# Editing a minibinder against a ClpX-type ZB domain

The target is a ClpX-type ZB domain-containing protein from Planctomycetota.

Target sequence: MHDPTASGNDYFKCDFCHQPWSEDRPMIEGHKGSLVCKHCLNAAYTTVVHMTMGVPGTKGPLKDIPAQGPACTMCLERREELYWQSPIVDDALICRRCIRQAVTGLERDPDYNYARPAPPPGAEPASVNDNEDEHEDDEHDH

Starting binder: MRLSAEEFEEEIDELRRKFLELLKELSDEMGESGEFVVYRKFYRMTKRIVEAYKELVKEEERRRRR

The two are predicted to dock like this:
Amino acid sequence: MHDPTASGNDYFKCDFCHQPWSEDRPMIEGHKGSLVCKHCLNAAYTTVVHMTMGVPGTKGPLKDIPAQGPACTMCLERREELYWQSPIVDDALICRRCIRQAVTGLERDPDYNYARPAPPPGAEPASVNDNEDEHEDDEHDH
Amino acid sequence: MRLSAEEFEEEIDELRRKFLELLKELSDEMGESGEFVVYRKFYRMTKRIVEAYKELVKEEERRRRR
């Protein structure tokens, strides 16, 4: 999101925690200037992809979001997906597809030295879907 | 009259702020998408300039201390 009361780097804030962009808080841009930072993305990925609680205070994976409620903040769609809800911003949701695309975007940027979260200890091995390609639909260096 | 590394970075921060104001003007004409990506690329380019300046200052200080 854009904060019109701030200037410089602080103009760009994470839609999921409202913290500003910095070199230590890289972000991925979605539709309409939406931003997700690496910290919220780590929590979202752990919760939705590894199927755990992830961060204290975070709700588990959400599935059937209300038709009258908010859509995915990043893609603006109401997909039949698992979603992560921000524990700080109740209206901020990110769907599993956007989570996967965003981690791929951060990993591909050599300046960030980012790695997606590993499965938590004691998590059952996920049924590996080796046929699910992480296809990059958007160039994040646009 | 030569800027310190900190003074140079302050000048670059001012340039970053001016660049953001230009992006806001363009975004109002063209829509909100892409401001962050363009600003981030500009920030990254100017970071390399600041780093190069810091190395020049360090090298000059080493020569003077000898």

All structures and outcomes here are computed predictions, untested by experiment.

## Candidate 1

After E32Q, F36T and Y43H, how well does this binder bind?

Result: Far less well, by prediction, so the starting design remains the template for further edits. Binder F36, on helix 2, rests against target F12, W21, M27, E29 and L35. Small, polar threonine probably cannot cover this largely hydrophobic patch, though the other edits may contribute and the candidate cannot be placed reliably.

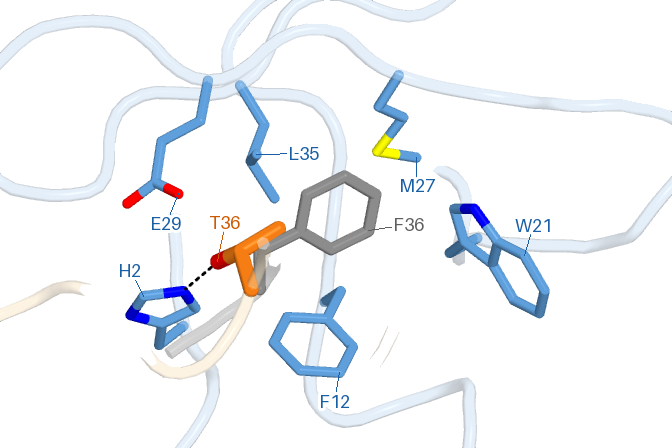
F36T beside target F12, W21, M27 and L35, with the old side chain gray, the new one orange and target residues blue. Dashes in these pictures mark polar contacts in a single prediction; the discussion ignores those that don't recur across predictions.

## Candidate 2

Will S27K, E32Y and S33D let the binder engage the target more strongly?

Result: Yes, stronger binding is predicted, and this becomes the template. On helix 1, binder K27 gains a hydrogen bond to target H2, while binder E35 loses its own. Lysine's longer reach may explain the gain, since binder positions 32 and 33 make little contact before or after.

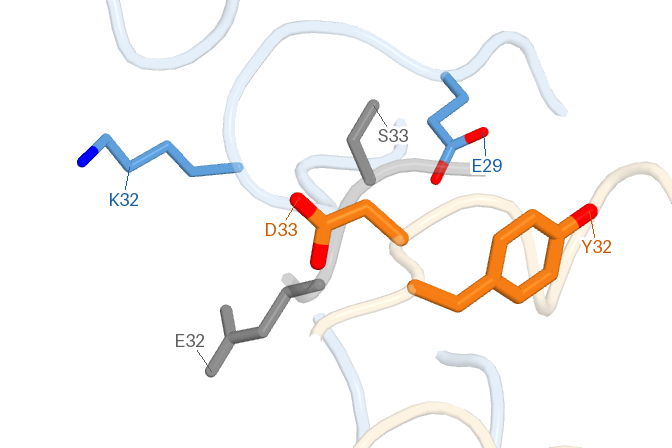
S33D and E32Y near target E29 and K32.

## Candidate 3

Do E35V, K54R and K58E strengthen binding to the target?

Result: Yes, modelled binding strengthens, and all three edits carry forward. Binder position 35 still lies against target F12, whose ring plausibly prefers nonpolar valine to charged glutamate. The other two positions make no lasting target contact.

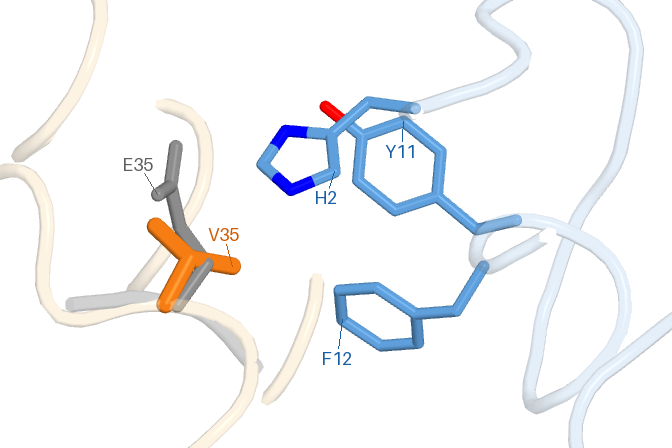
E35V with target H2, Y11 and F12.

## Candidate 4

What do K27N, R44H and K47D do to the strength of the complex?

Result: They are predicted to weaken it, so the template stays. Binder R44's salt bridges to target D109 and D111 disappear, as does binder K47's to target E23. This acidic surface seems to favor positive partners. The shorter binder N27 also gives up hydrogen bonds to target H2 and Y11.

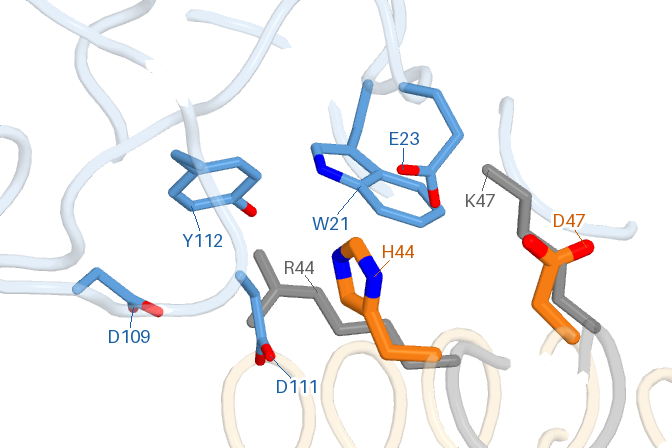
R44H and K47D with target E23, D109, D111 and Y112.

## Candidate 5

With K27I, V35M and F36P, is binding tightened or loosened?

Result: Greatly loosened, by the look of the prediction, and the template is kept. No dependable binding arrangement emerges. Proline removes binder F36's broadly packed ring and may distort helix 2, while isoleucine cannot reproduce binder K27's hydrogen bonds.

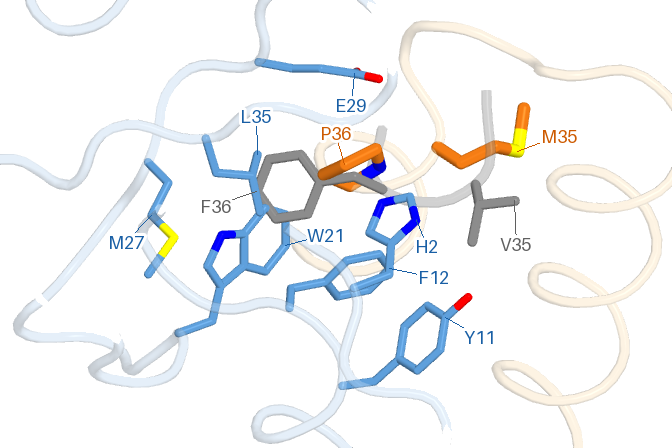
F36P and V35M near target F12, W21, M27 and L35.

## Candidate 6

Suppose someone swaps in K18A, M30I and V38L. Is that an upgrade for binding?

Result: Yes, a predicted upgrade, and the new template. None of these positions steadily touches the target before or after, so their contacts offer no explanation. Elsewhere, binder Y32 settles against target H2, K32 and G33, perhaps through altered helix packing. Binder K27 loses its hydrogen bond to target H2, and binder R40 its salt bridge to target D109.

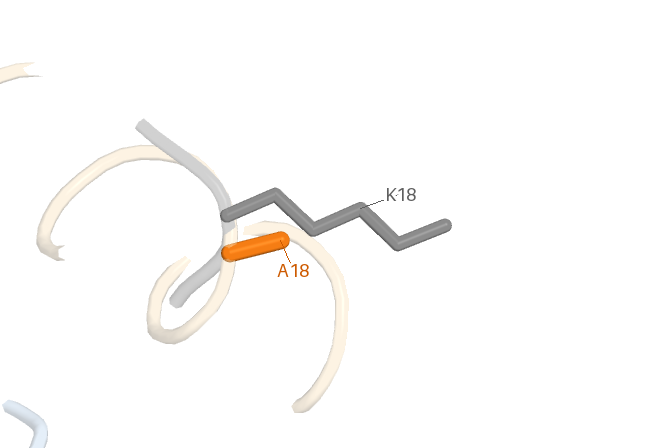
K18A, with no target residue near enough to draw.

## Candidate 7

After K24F, F36R and R44Q, how well does this binder bind?

Result: Much less well, as modelled, leaving the template unchanged. The binder sits differently, with its F24 against target M51 and M53, its R36 hydrogen-bonded to target Q85, and its Q44 to the backbone of target P87. A charge in the hydrophobic patch and the loss of binder R44's salt bridges plausibly disfavor the original site.

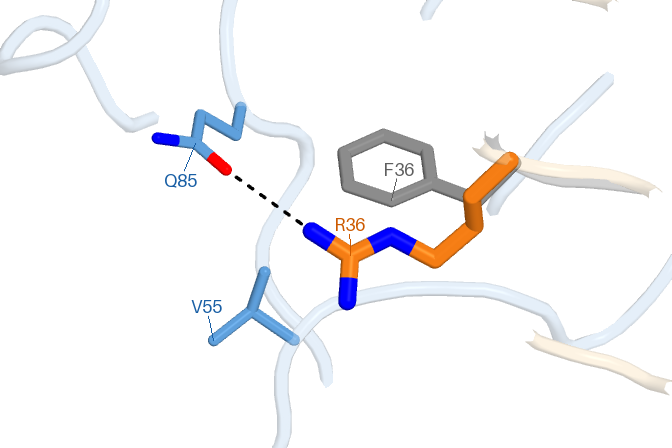
F36R near target V55 and Q85, with the old binder overlaid on the new pose.

## Candidate 8

Will D33E, V35P and F36L let the binder engage the target more strongly?

Result: No, weaker binding is expected, and the template holds. Binder P35 and L36 keep their predecessors' partners, and new polar contacts appear, but binder Y32 leaves target H2, K32 and G33. Proline may disturb the local backbone, and leucine may fill the patch less fully than phenylalanine.

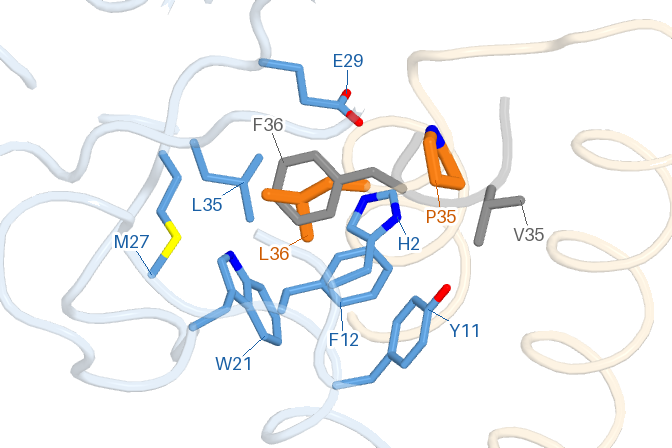
F36L and V35P with target H2, F12, W21 and E29.

## Candidate 9

Do K24R, R40I and R44I strengthen binding to the target?

Result: No, predicted binding gets far weaker, and the edits are dropped. In the template, binder R40 hydrogen-bonds to target Y112, and binder R44 pairs with target E23 and D111. Isoleucine can do neither, which may be why the candidate finds no convincing placement.

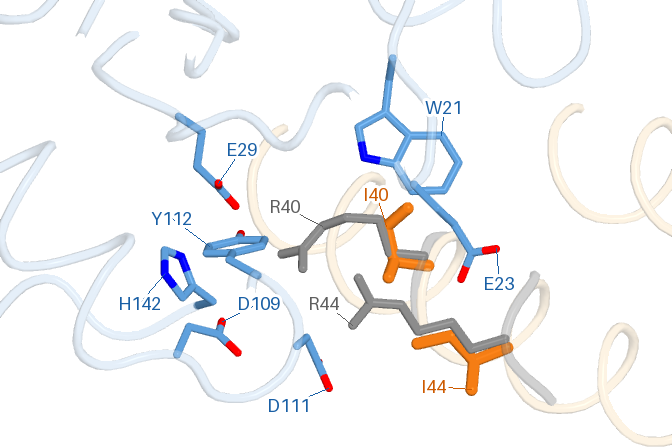
R44I and R40I overlaid on the template's pose, near target W21, E23, D111 and Y112.

## Candidate 10

What do Y39L, R40W and R44Y do to the strength of the complex?

Result: They weaken it sharply in the prediction, so the template stands. Binder Y39 normally lies against target G8, N9, F12 and W21 and hydrogen-bonds to N9. Leucine lacks its ring and hydroxyl, and the new aromatics remove positive charge beside acidic target residues. Either loss could matter, but the bound structure is too uncertain to tell.

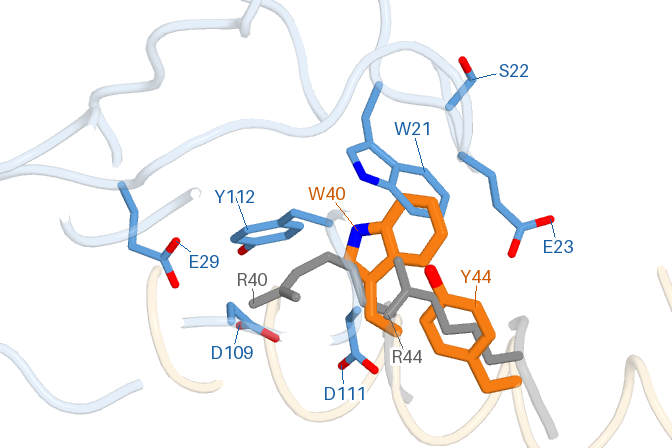
R40W and R44Y overlaid on the template's pose, near target W21, E23, D109 and D111.

## Candidate 11

With R17S, L20I and Y43F, is binding tightened or loosened?

Result: Loosened, as computed, and the template remains. On helix 1, binder I20 keeps target Y11 and F12 but loses G8, perhaps because isoleucine branches differently. Binder F43 retains tyrosine's neighbors and position 17 stays peripheral. Binder R40 also loses its hydrogen bond to target Y112.

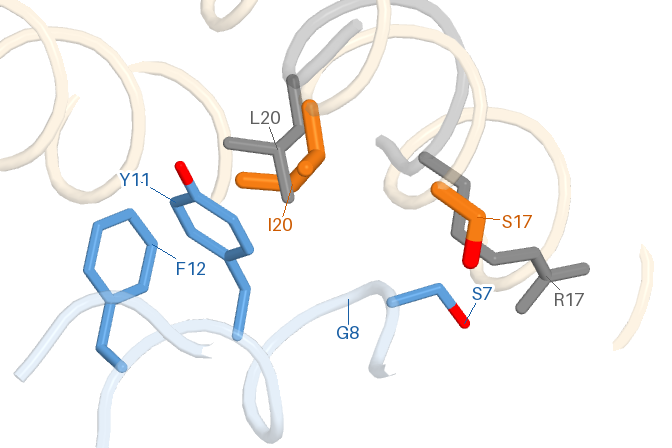
L20I and R17S beside target S7, G8, Y11 and F12.

## Candidate 12

Suppose someone swaps in Y32E, V35E and R40K. Is that an upgrade for binding?

Result: No, a predicted downgrade, which is not carried forward. Binder E32 keeps target K32 but loses H2 and G33, and binder E35 returns a charge beside target F12. New polar links, including binder E35 to target H2 and binder K40 to target D109, apparently fail to compensate.

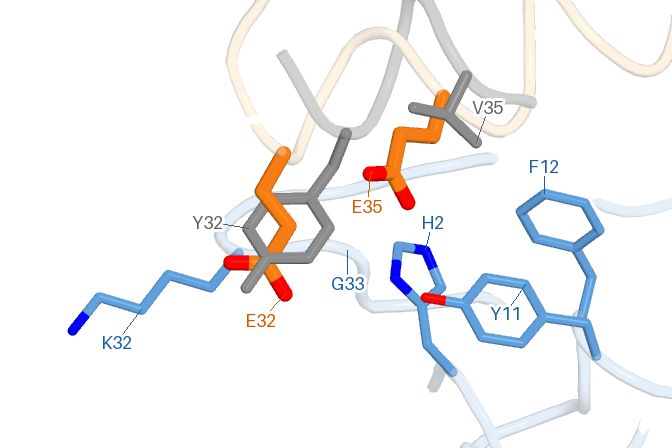
V35E and Y32E with target H2, F12, K32 and G33.

## Candidate 13

After L20M, Y32S and V35H, how well does this binder bind?

Result: Less well, according to the prediction, so the template stays. Binder M20 loses target G8, binder H35 loses target F12, and the small binder S32 only grazes the surface. Binder Y39 also loses its hydrogen bond to the backbone of target N9. These losses seem to outweigh new backbone hydrogen bonds elsewhere.

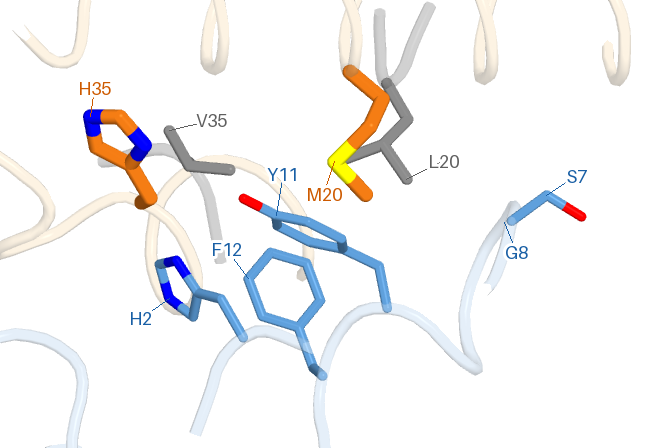
L20M and V35H near target H2, G8, Y11 and F12.

## Candidate 14

Will I12V, R40K and M45A let the binder engage the target more strongly?

Result: No, it is expected to bind about as strongly, and the template is retained. Binder K40 still leans on target W21, without arginine's hydrogen bond to target Y112, suggesting that this bond is dispensable. Binder positions 12 and 45 have no persistent target partners.

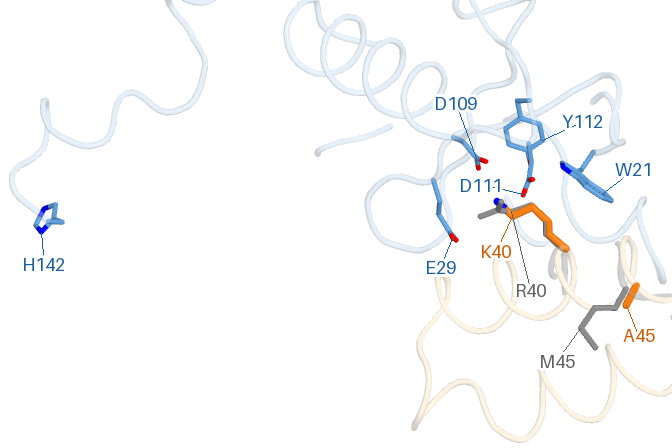
R40K and M45A with target W21, D109 and Y112.

## Candidate 15

Do L20F, Y32E and R40M strengthen binding to the target?

Result: No, computed binding gets weaker, and the edits are set aside. Binder F20 additionally reaches target S7, binder E32 loses target K32, and binder M40 stays on target W21 but carries no charge. Binder K24 and F36 lose target Y11 and W21 respectively, so the edits may together nudge the helices out of place.

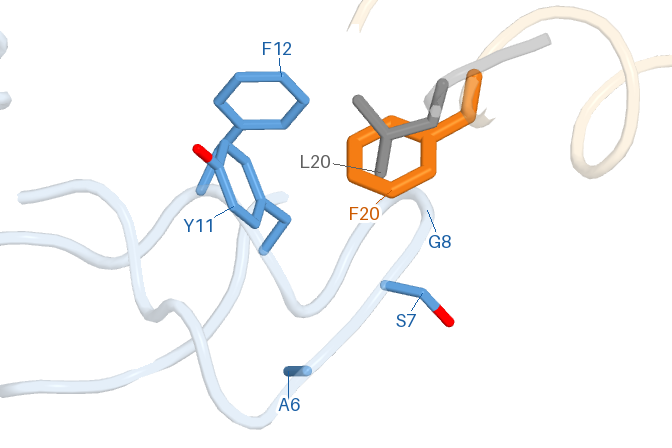
L20F beside target S7, G8, Y11 and F12.

## Candidate 16

What do F36N, Y39W and R44A do to the strength of the complex?

Result: They are predicted to weaken it greatly, and the template is unchanged. Binder N36 loses target W21, M27 and L35, binder W39 lacks tyrosine's hydrogen bonds to target N9, and binder A44 cannot form salt bridges. Lost packing and lost polar contacts probably both contribute.

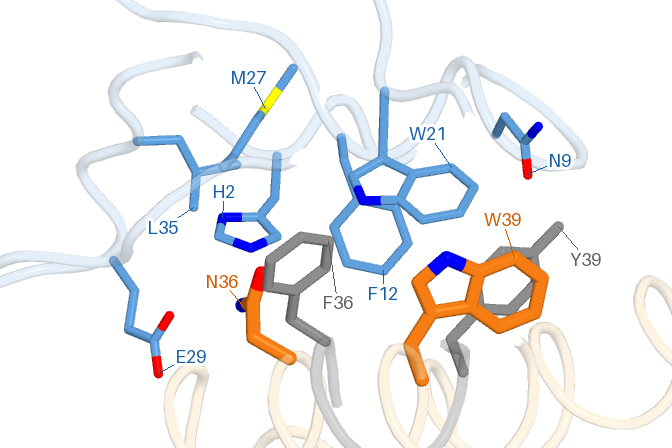
F36N and Y39W with target N9, F12, W21, M27 and L35.

## The final design

Candidate 6 is the best overall, with far better predicted binding than the start. It carries S27K, E32Y, S33D, E35V, K54R, K58E, K18A, M30I and V38L, and its interface is modelled with confidence.

Final sequence: MRLSAEEFEEEIDELRRAFLELLKELKDEIGYDGVFVLYRKFYRMTKRIVEAYRELVEEEERRRRR

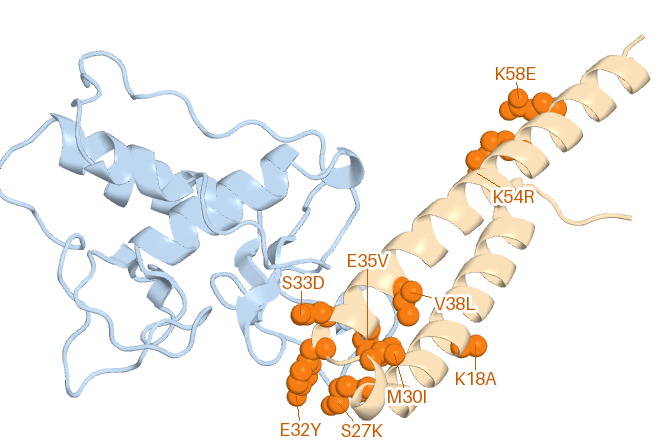
The final complex, with the target pale blue, the binder pale orange and side chains that differ from the start as orange spheres.

## What this target wants

Because the edits come in groups, each position's preference is an inference.

The predictions favor an aromatic center on helix 2. Binder F36 covers the hydrophobic patch around target F12 and W21, binder Y39 adds hydrogen bonds to target N9, and binder Y43 rests on target N9, W21 and E23. Around this center, they favor nonpolar binder L20 and V35 against target F12, and the ring of binder Y32 against target H2, K32 and G33.

They also favor long, positive side chains toward the acidic surface: binder R44 and K47 near target E23, with R44 also reaching target D111, and arginine or lysine at binder position 40 along target W21.

The predictions argue against polar residues or proline at binder position 36, replacing binder Y39, removing those positive charges, or reshaping binder L20 and Y32. Extra hydrogen bonds do not appear to repay lost packing.